Student: The target is the Beta-lactamase hydrolase-like protein phosphatase-like domain-containing protein from unclassified Oleiphilus.

Target sequence: MDTKKLADNYVVSAQITVDDLDQIAAEGYELLVCNRPDDEAEGQTPFAEIEARAKELGLQVANLPFSGGQLKEEQVLEFASLMRQNLKTFAYCRTGNRCSIIWEESKKLS

Starting minibinder: SSKRFERNLENLVENAIKLLEKKGLENLTPEERELYEKFKRFKEEGYKAFSKEEIEEMLEKFLEFLRRNPALARKHGFDEEEVEDLYEEAKRQ

Computed backbone of the complex, before any changes:
Amino acid sequence: MDTKKLADNYVVSAQITVDDLDQIAAEGYELLVCNRPDDEAEGQTPFAEIEARAKELGLQVANLPFSGGQLKEEQVLEFASLMRQNLKTFAYCRTGNRCSIIWEESKKLS
Amino acid sequence: SSKRFERNLENLVENAIKLLEKKGLENLTPEERELYEKFKRFKEEGYKAFSKEEIEEMLEKFLEFLRRNPALARKHGFDEEEVEDLYEEAKRQ
């Protein structure tokens, strides 16, 4: 997995596969966040498959997808609410950069 | 595929128009206004009315706009790297 740690309990990642979730769970992550809309690239693992496996492994899952120009205040507010739970969080999109953007924007609200 | 590129480009253009409007049309430089009008023409006339070179120029100019307006870009969820990747993909069409 191609990851970057942004904070003690917040790691961002490029696109993951269903098999990656076993390692994510083994590393003690509690919340999985998806910031990538389905069907952006050929062969992209659908969110539904990631969600299903993550829930089997006991992870809480949040789907907050956005494309450039489409990040909405209500998504930033929902993300901020999730961050207040202080869960060990793994977020993914295409490269991790969208995950960083929503996180930075959420900090502006507090 | 070519259809996926076309769809991704159309989505970018629609969102780019909105971003330029959020800066305020009165606050656009002449170059930015020209870019805005070109995006509006793209939305009205469609992908097939534009040459490869016109598409490359639009994307290059929009990338420059994002780099000059980083706070606005980030507030609305634009990632410069994703626009740059689409620009590079346009060159391969």

All structures and binding outcomes here are predictions, with nothing measured. What does the binder edit F78Y do?

Tutor: F78 lies in a binder loop, resting against the target's G68 and G69. The mutant ranks far lower than the starting design, our baseline, and has no reliable bound arrangement. Glycines let a ring come close to the backbone, perhaps leaving no room for an added hydroxyl.

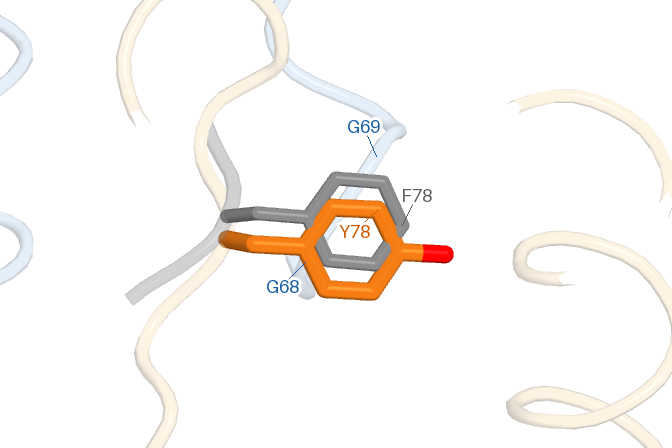
F78Y is shown with the old side chain in gray, the new one in orange, and target residues G68 and G69 in blue. Here and below, any dashes link polar atoms that lie close in one sampled model; the discussion ignores those that don't recur across predictions.

Student: What about K18R, in the binder's first helix?

Tutor: K18 has no lasting contact with the target. Computed binding is about the same, so the baseline stays. Arginine keeps the positive charge and only grazes the target's Q70, apparently too little to matter.

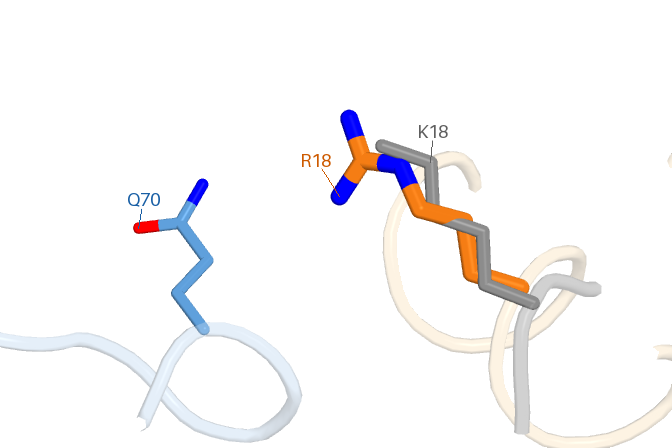
K18R is shown with target Q70.

Student: And F78Q, at the ring that lies against the target's G68 and G69?

Tutor: The calculation strongly disfavors it and cannot place the binder with confidence. Glutamine is flexible and polar. Taken with the tyrosine result, this suggests that the spot suits a flat, wholly nonpolar side chain.

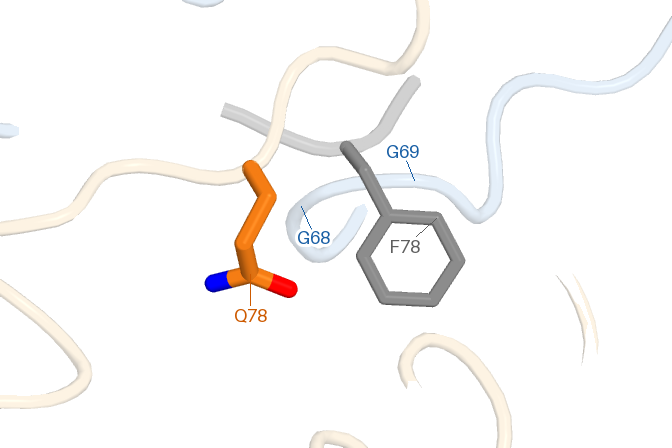
F78Q is shown beside target G68 and G69.

Student: What happens with E81L?

Tutor: E81, in binder helix 5, hydrogen bonds to the target's N97. Computed binding goes down sharply, and no dependable complex emerges. Leucine's side chain cannot make that bond, so it is probably a poor partner for this polar patch.

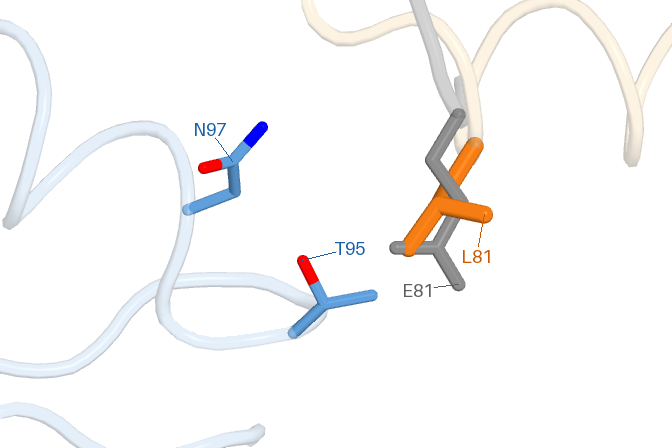
E81L is shown with target T95 and N97.

Student: How does E82D fare, one position along?

Tutor: E82 lies against the target's R98 and forms a salt bridge with it. The mutant ranks higher and becomes the baseline. D82 pairs with both R94 and R98 of the target. Elsewhere, binder R74 gains a salt bridge to target E104, and the backbone of binder E81 gains a hydrogen bond to target R94. Being one carbon shorter may hold the charge where both arginines can reach it.

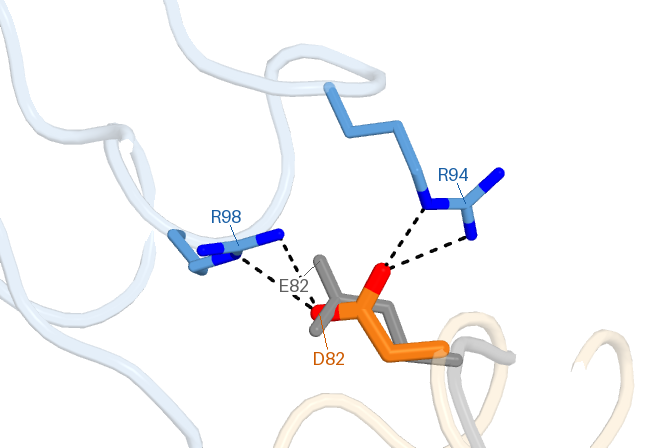
E82D is shown with target R94 and R98.

Student: With D82 in place, what does H76L do?

Tutor: H76, in binder helix 4, makes backbone-to-backbone hydrogen bonds with the target's G69, Q70 and L71. The predicted effect is negative, so histidine stays. Leucine keeps those bonds and leans on G69, but the salt bridge from binder R74 to target E104 disappears. The side chain may influence how this helix sits, even though the backbone does the bonding.

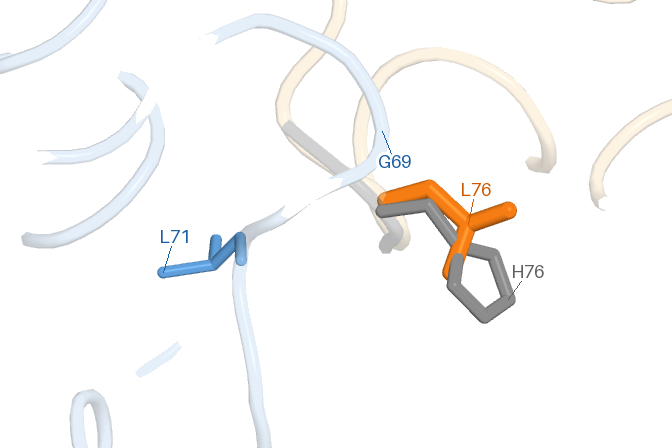
H76L is shown beside target G69 and L71.

Student: What if K18R is made on this baseline?

Tutor: K18 still lacks a steady partner, and the ranking hardly moves, so the edit is not kept. Arginine finds no partner either, although binder N15 now nestles against target G68. Position 18 seems to lie outside the working interface.

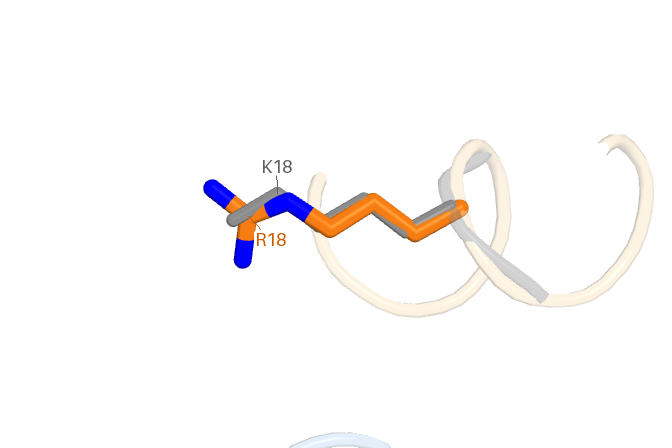
K18R is shown with no target residue near enough to draw.

Student: What about D79E and D82Y together?

Tutor: In the binder loop, D79 touches and hydrogen bonds to target N97, while D82 pairs with target R94 and R98. This mutant is strongly disfavored. E79 still touches N97 but now bonds with R98, and Y82 rests on target E40. Several contacts shift elsewhere, with binder H76 losing its bond to target Q70. Giving up the double salt bridge at 82 is a plausible cost, but the two edits cannot be judged separately.

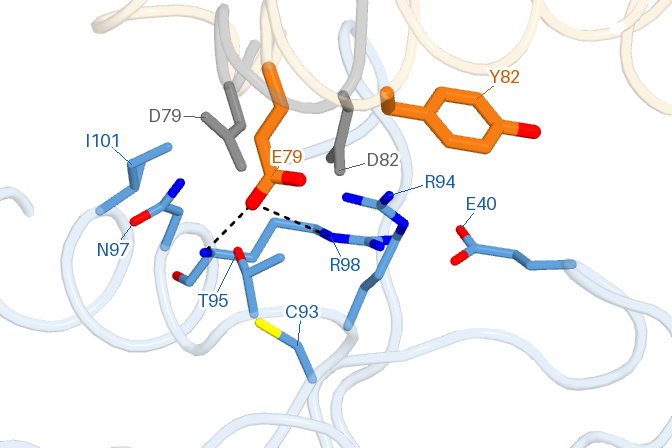
D79E and D82Y are shown among target residues including E40, R94, N97 and R98.

Student: And G77K, in the binder loop?

Tutor: G77 lightly brushes the target's F66 through G69, L71 and I101. Computed binding drops steeply, and the binder has no trustworthy placement. Lysine may be too large for this space, or the loop may need a backbone shape that glycine adopts more easily.

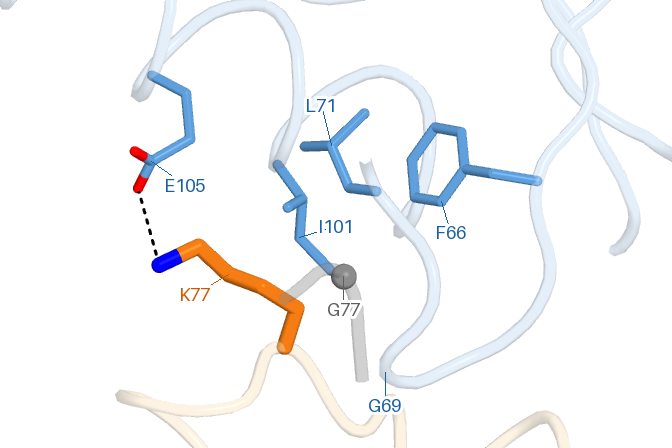
G77K is shown with target F66, G69, L71, I101 and E105.

Student: What comes of pairing N11E with N15G in helix 1?

Tutor: N11 has no stable target contact, while N15 hydrogen bonds to the backbone of target G68 and lies against G69 and Q70. The calculation favors the pair, and both edits join the baseline. E11 hydrogen bonds to target Q70, G15 only skims the target loop, and binder R7 loses its bond to the backbone of target D39. The new bond might help, as might the room freed by glycine, but neither edit can take the credit alone.

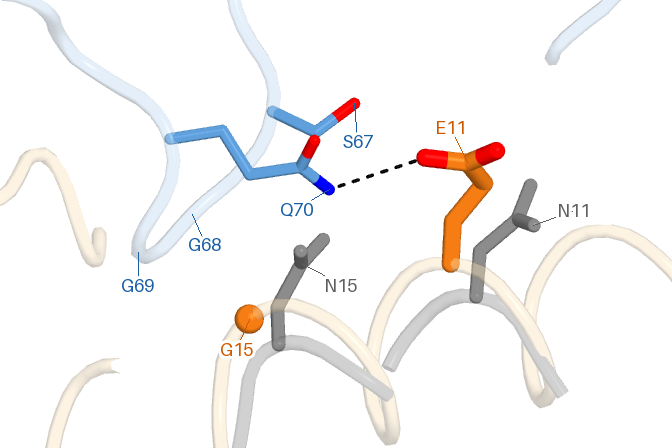
N11E and N15G are shown with target S67, G68, G69 and Q70.

Student: How does G77V compare with that baseline?

Tutor: G77 has the same faint contacts as before, plus one with target R98. The mutant ranks far lower. Valine presses against the target's F66, R98 and I101, but binder H76 loses its backbone bonds to target Q70 and L71, and binder D79 its bond to target N97. Even a modest side chain seems to wedge the surfaces apart, so added packing can come at the expense of neighboring bonds.

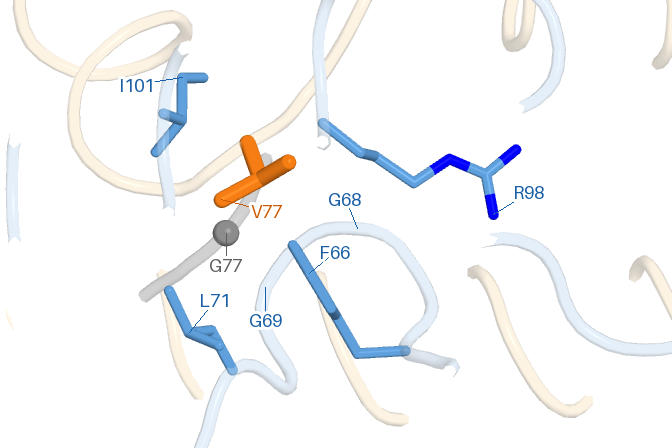
G77V is shown among target F66, G68, G69, L71, R98 and I101.

Student: What about G77Q combined with D82E?

Tutor: G77 sits close to the target's glycine loop, and D82 bridges target R94 and R98. The predicted effect is strongly negative, with no credible docking. D82E undoes an earlier gain, and glutamine probably crowds position 77 as other side chains appear to, though each edit's share is unknown.

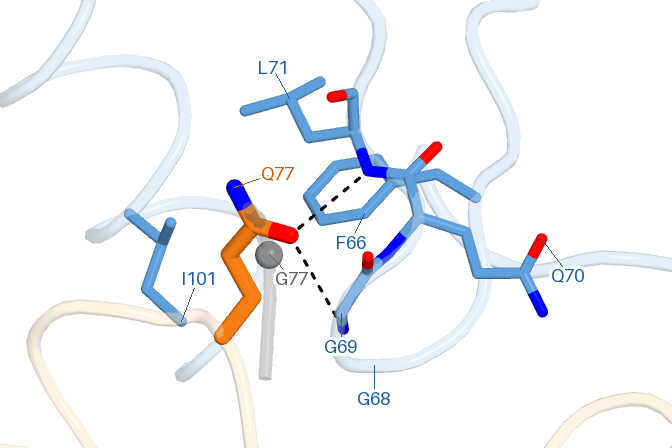
G77Q is shown with target F66, G68, G69, Q70, L71 and I101.

Student: And N8R with H76M?

Tutor: N8, in binder helix 1, hydrogen bonds to the backbone of target E40. H76 bonds to the backbone of target G69, Q70 and L71 and rests on G69. Computed binding is essentially level, so the baseline stands. R8 lies against E40, and M76 keeps only the bond to G69. Binder R4 and R7 gain contacts with target D39, while binder E11, E81 and D85 lose polar links to target Q70, N97 and R94, respectively. Gains may offset losses, but the contacts do not clearly explain the tie.

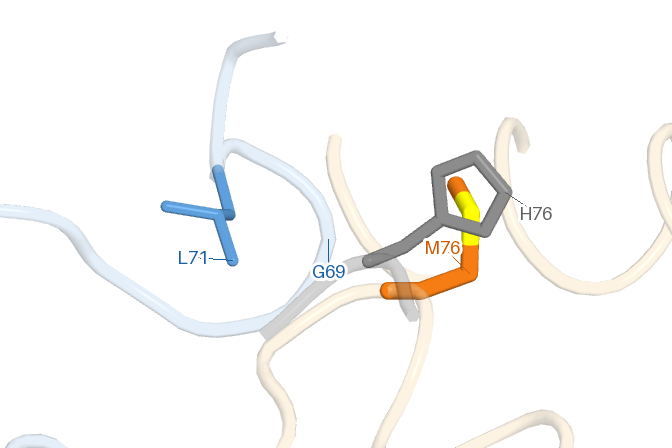
H76M is shown beside target G69 and L71.

Student: What do H76Y and D79Y do together?

Tutor: H76 has those same backbone bonds, and D79 now hydrogen bonds to both T95 and N97 of the target. The mutant ranks much lower. Y76 loses the bond to target L71, Y79 touches target N97 and I101 without the old hydrogen bonds, and binder D82 loses its salt bridge to target R98. Either bulky ring, or both, may disturb the close polar fit.

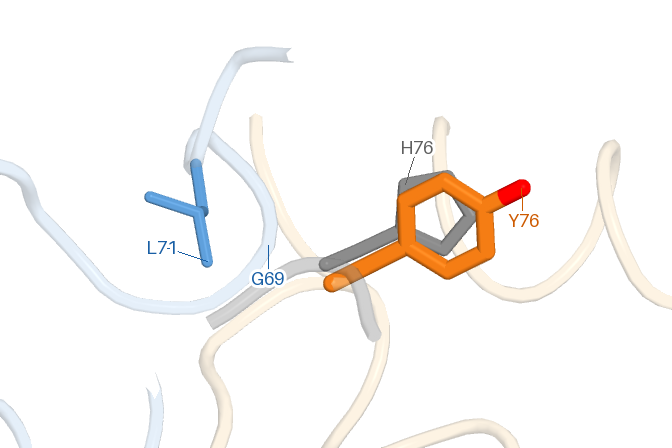
H76Y is shown beside target G69 and L71.

Student: What about R74P, in helix 4?

Tutor: In this baseline, R74 makes only glancing contact with the target's S100, I101, E104 and E105. Computed binding goes down a long way. Proline still grazes I101 and E105, but binder H76 loses its bonds to target Q70 and L71, and binder D85 no longer lies against target R94. Proline lacks the backbone hydrogen used in helical bonding, so it may distort the helix that positions H76.

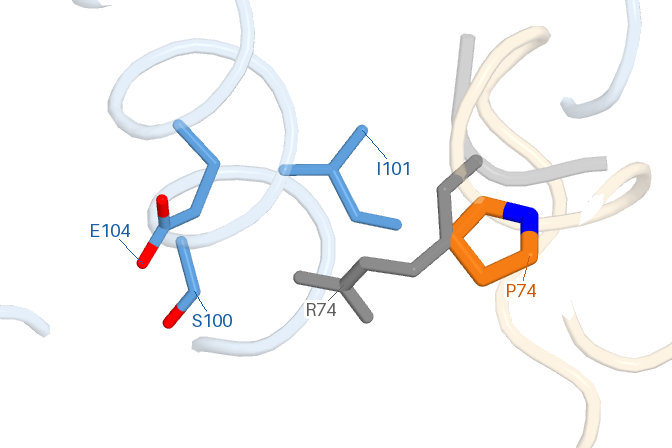
R74P is shown with target S100, I101 and E104.

Student: And R4F, in helix 1?

Tutor: R4 forms a salt bridge with target D39 and lies along E40, A41 and E42. The predicted effect is positive, making this mutant the baseline. F4 rests against all four residues, and binder E81 gains contact with target T95. Although this target loop is acidic, a rigid ring covering its backbone and side-chain carbons may be worth more than an exposed salt bridge.

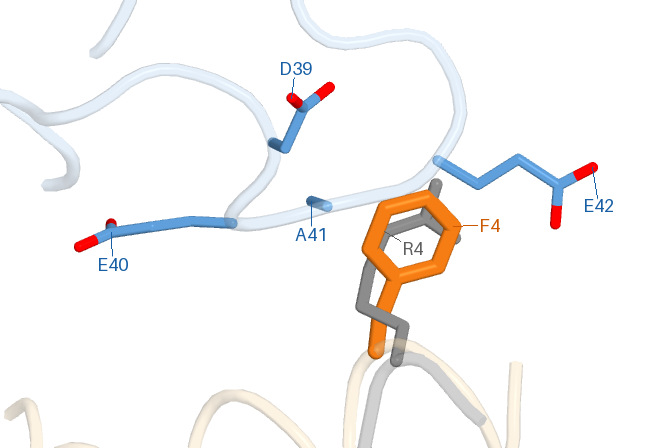
R4F is shown with target D39, E40, A41 and E42.

Student: Which design is best overall?

Tutor: The one carrying R4F, N11E, N15G and E82D, which ranks far higher than the start and has a confidently predicted interface.

Its sequence is: SSKFFERNLEELVEGAIKLLEKKGLENLTPEERELYEKFKRFKEEGYKAFSKEEIEEMLEKFLEFLRRNPALARKHGFDEEDVEDLYEEAKRQ

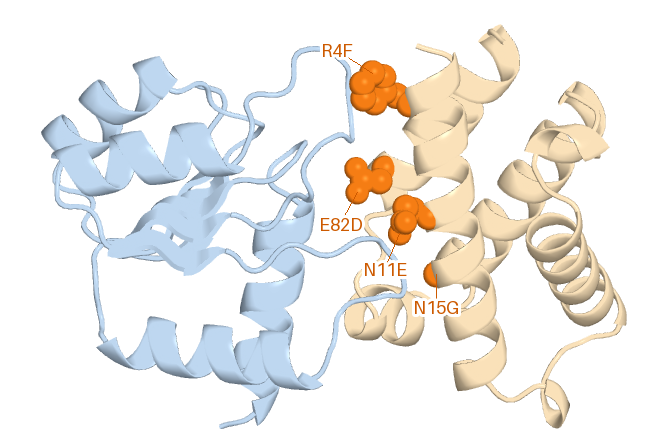
The final complex is shown with the target in pale blue, the binder in pale orange, and side chains that differ from the start as orange spheres.

Student: So what does this target want from a binder?

Tutor: The predictions favor a close fit against the target's G68 to L71 loop, with backbone hydrogen bonds from binder H76, glycine at 77 and phenylalanine at 78. Beside that, they favor an acidic cluster on the binder: D79 and E81 facing target T95 and N97, a short aspartate at 82 reaching target R94 and R98, and D85 also pairing with R94. Binder R74 can add a salt bridge to target E104. On helix 1, they favor phenylalanine at 4 over the target's D39 to E42 loop, and E11 together with G15 near target Q70.

They argue against adding a side chain at binder position 77, polar groups at 78, leucine at 76 or 81, and proline at 74. Larger residues at 79 and 82 also look unfavorable, although the evidence for 79 comes only from combined edits.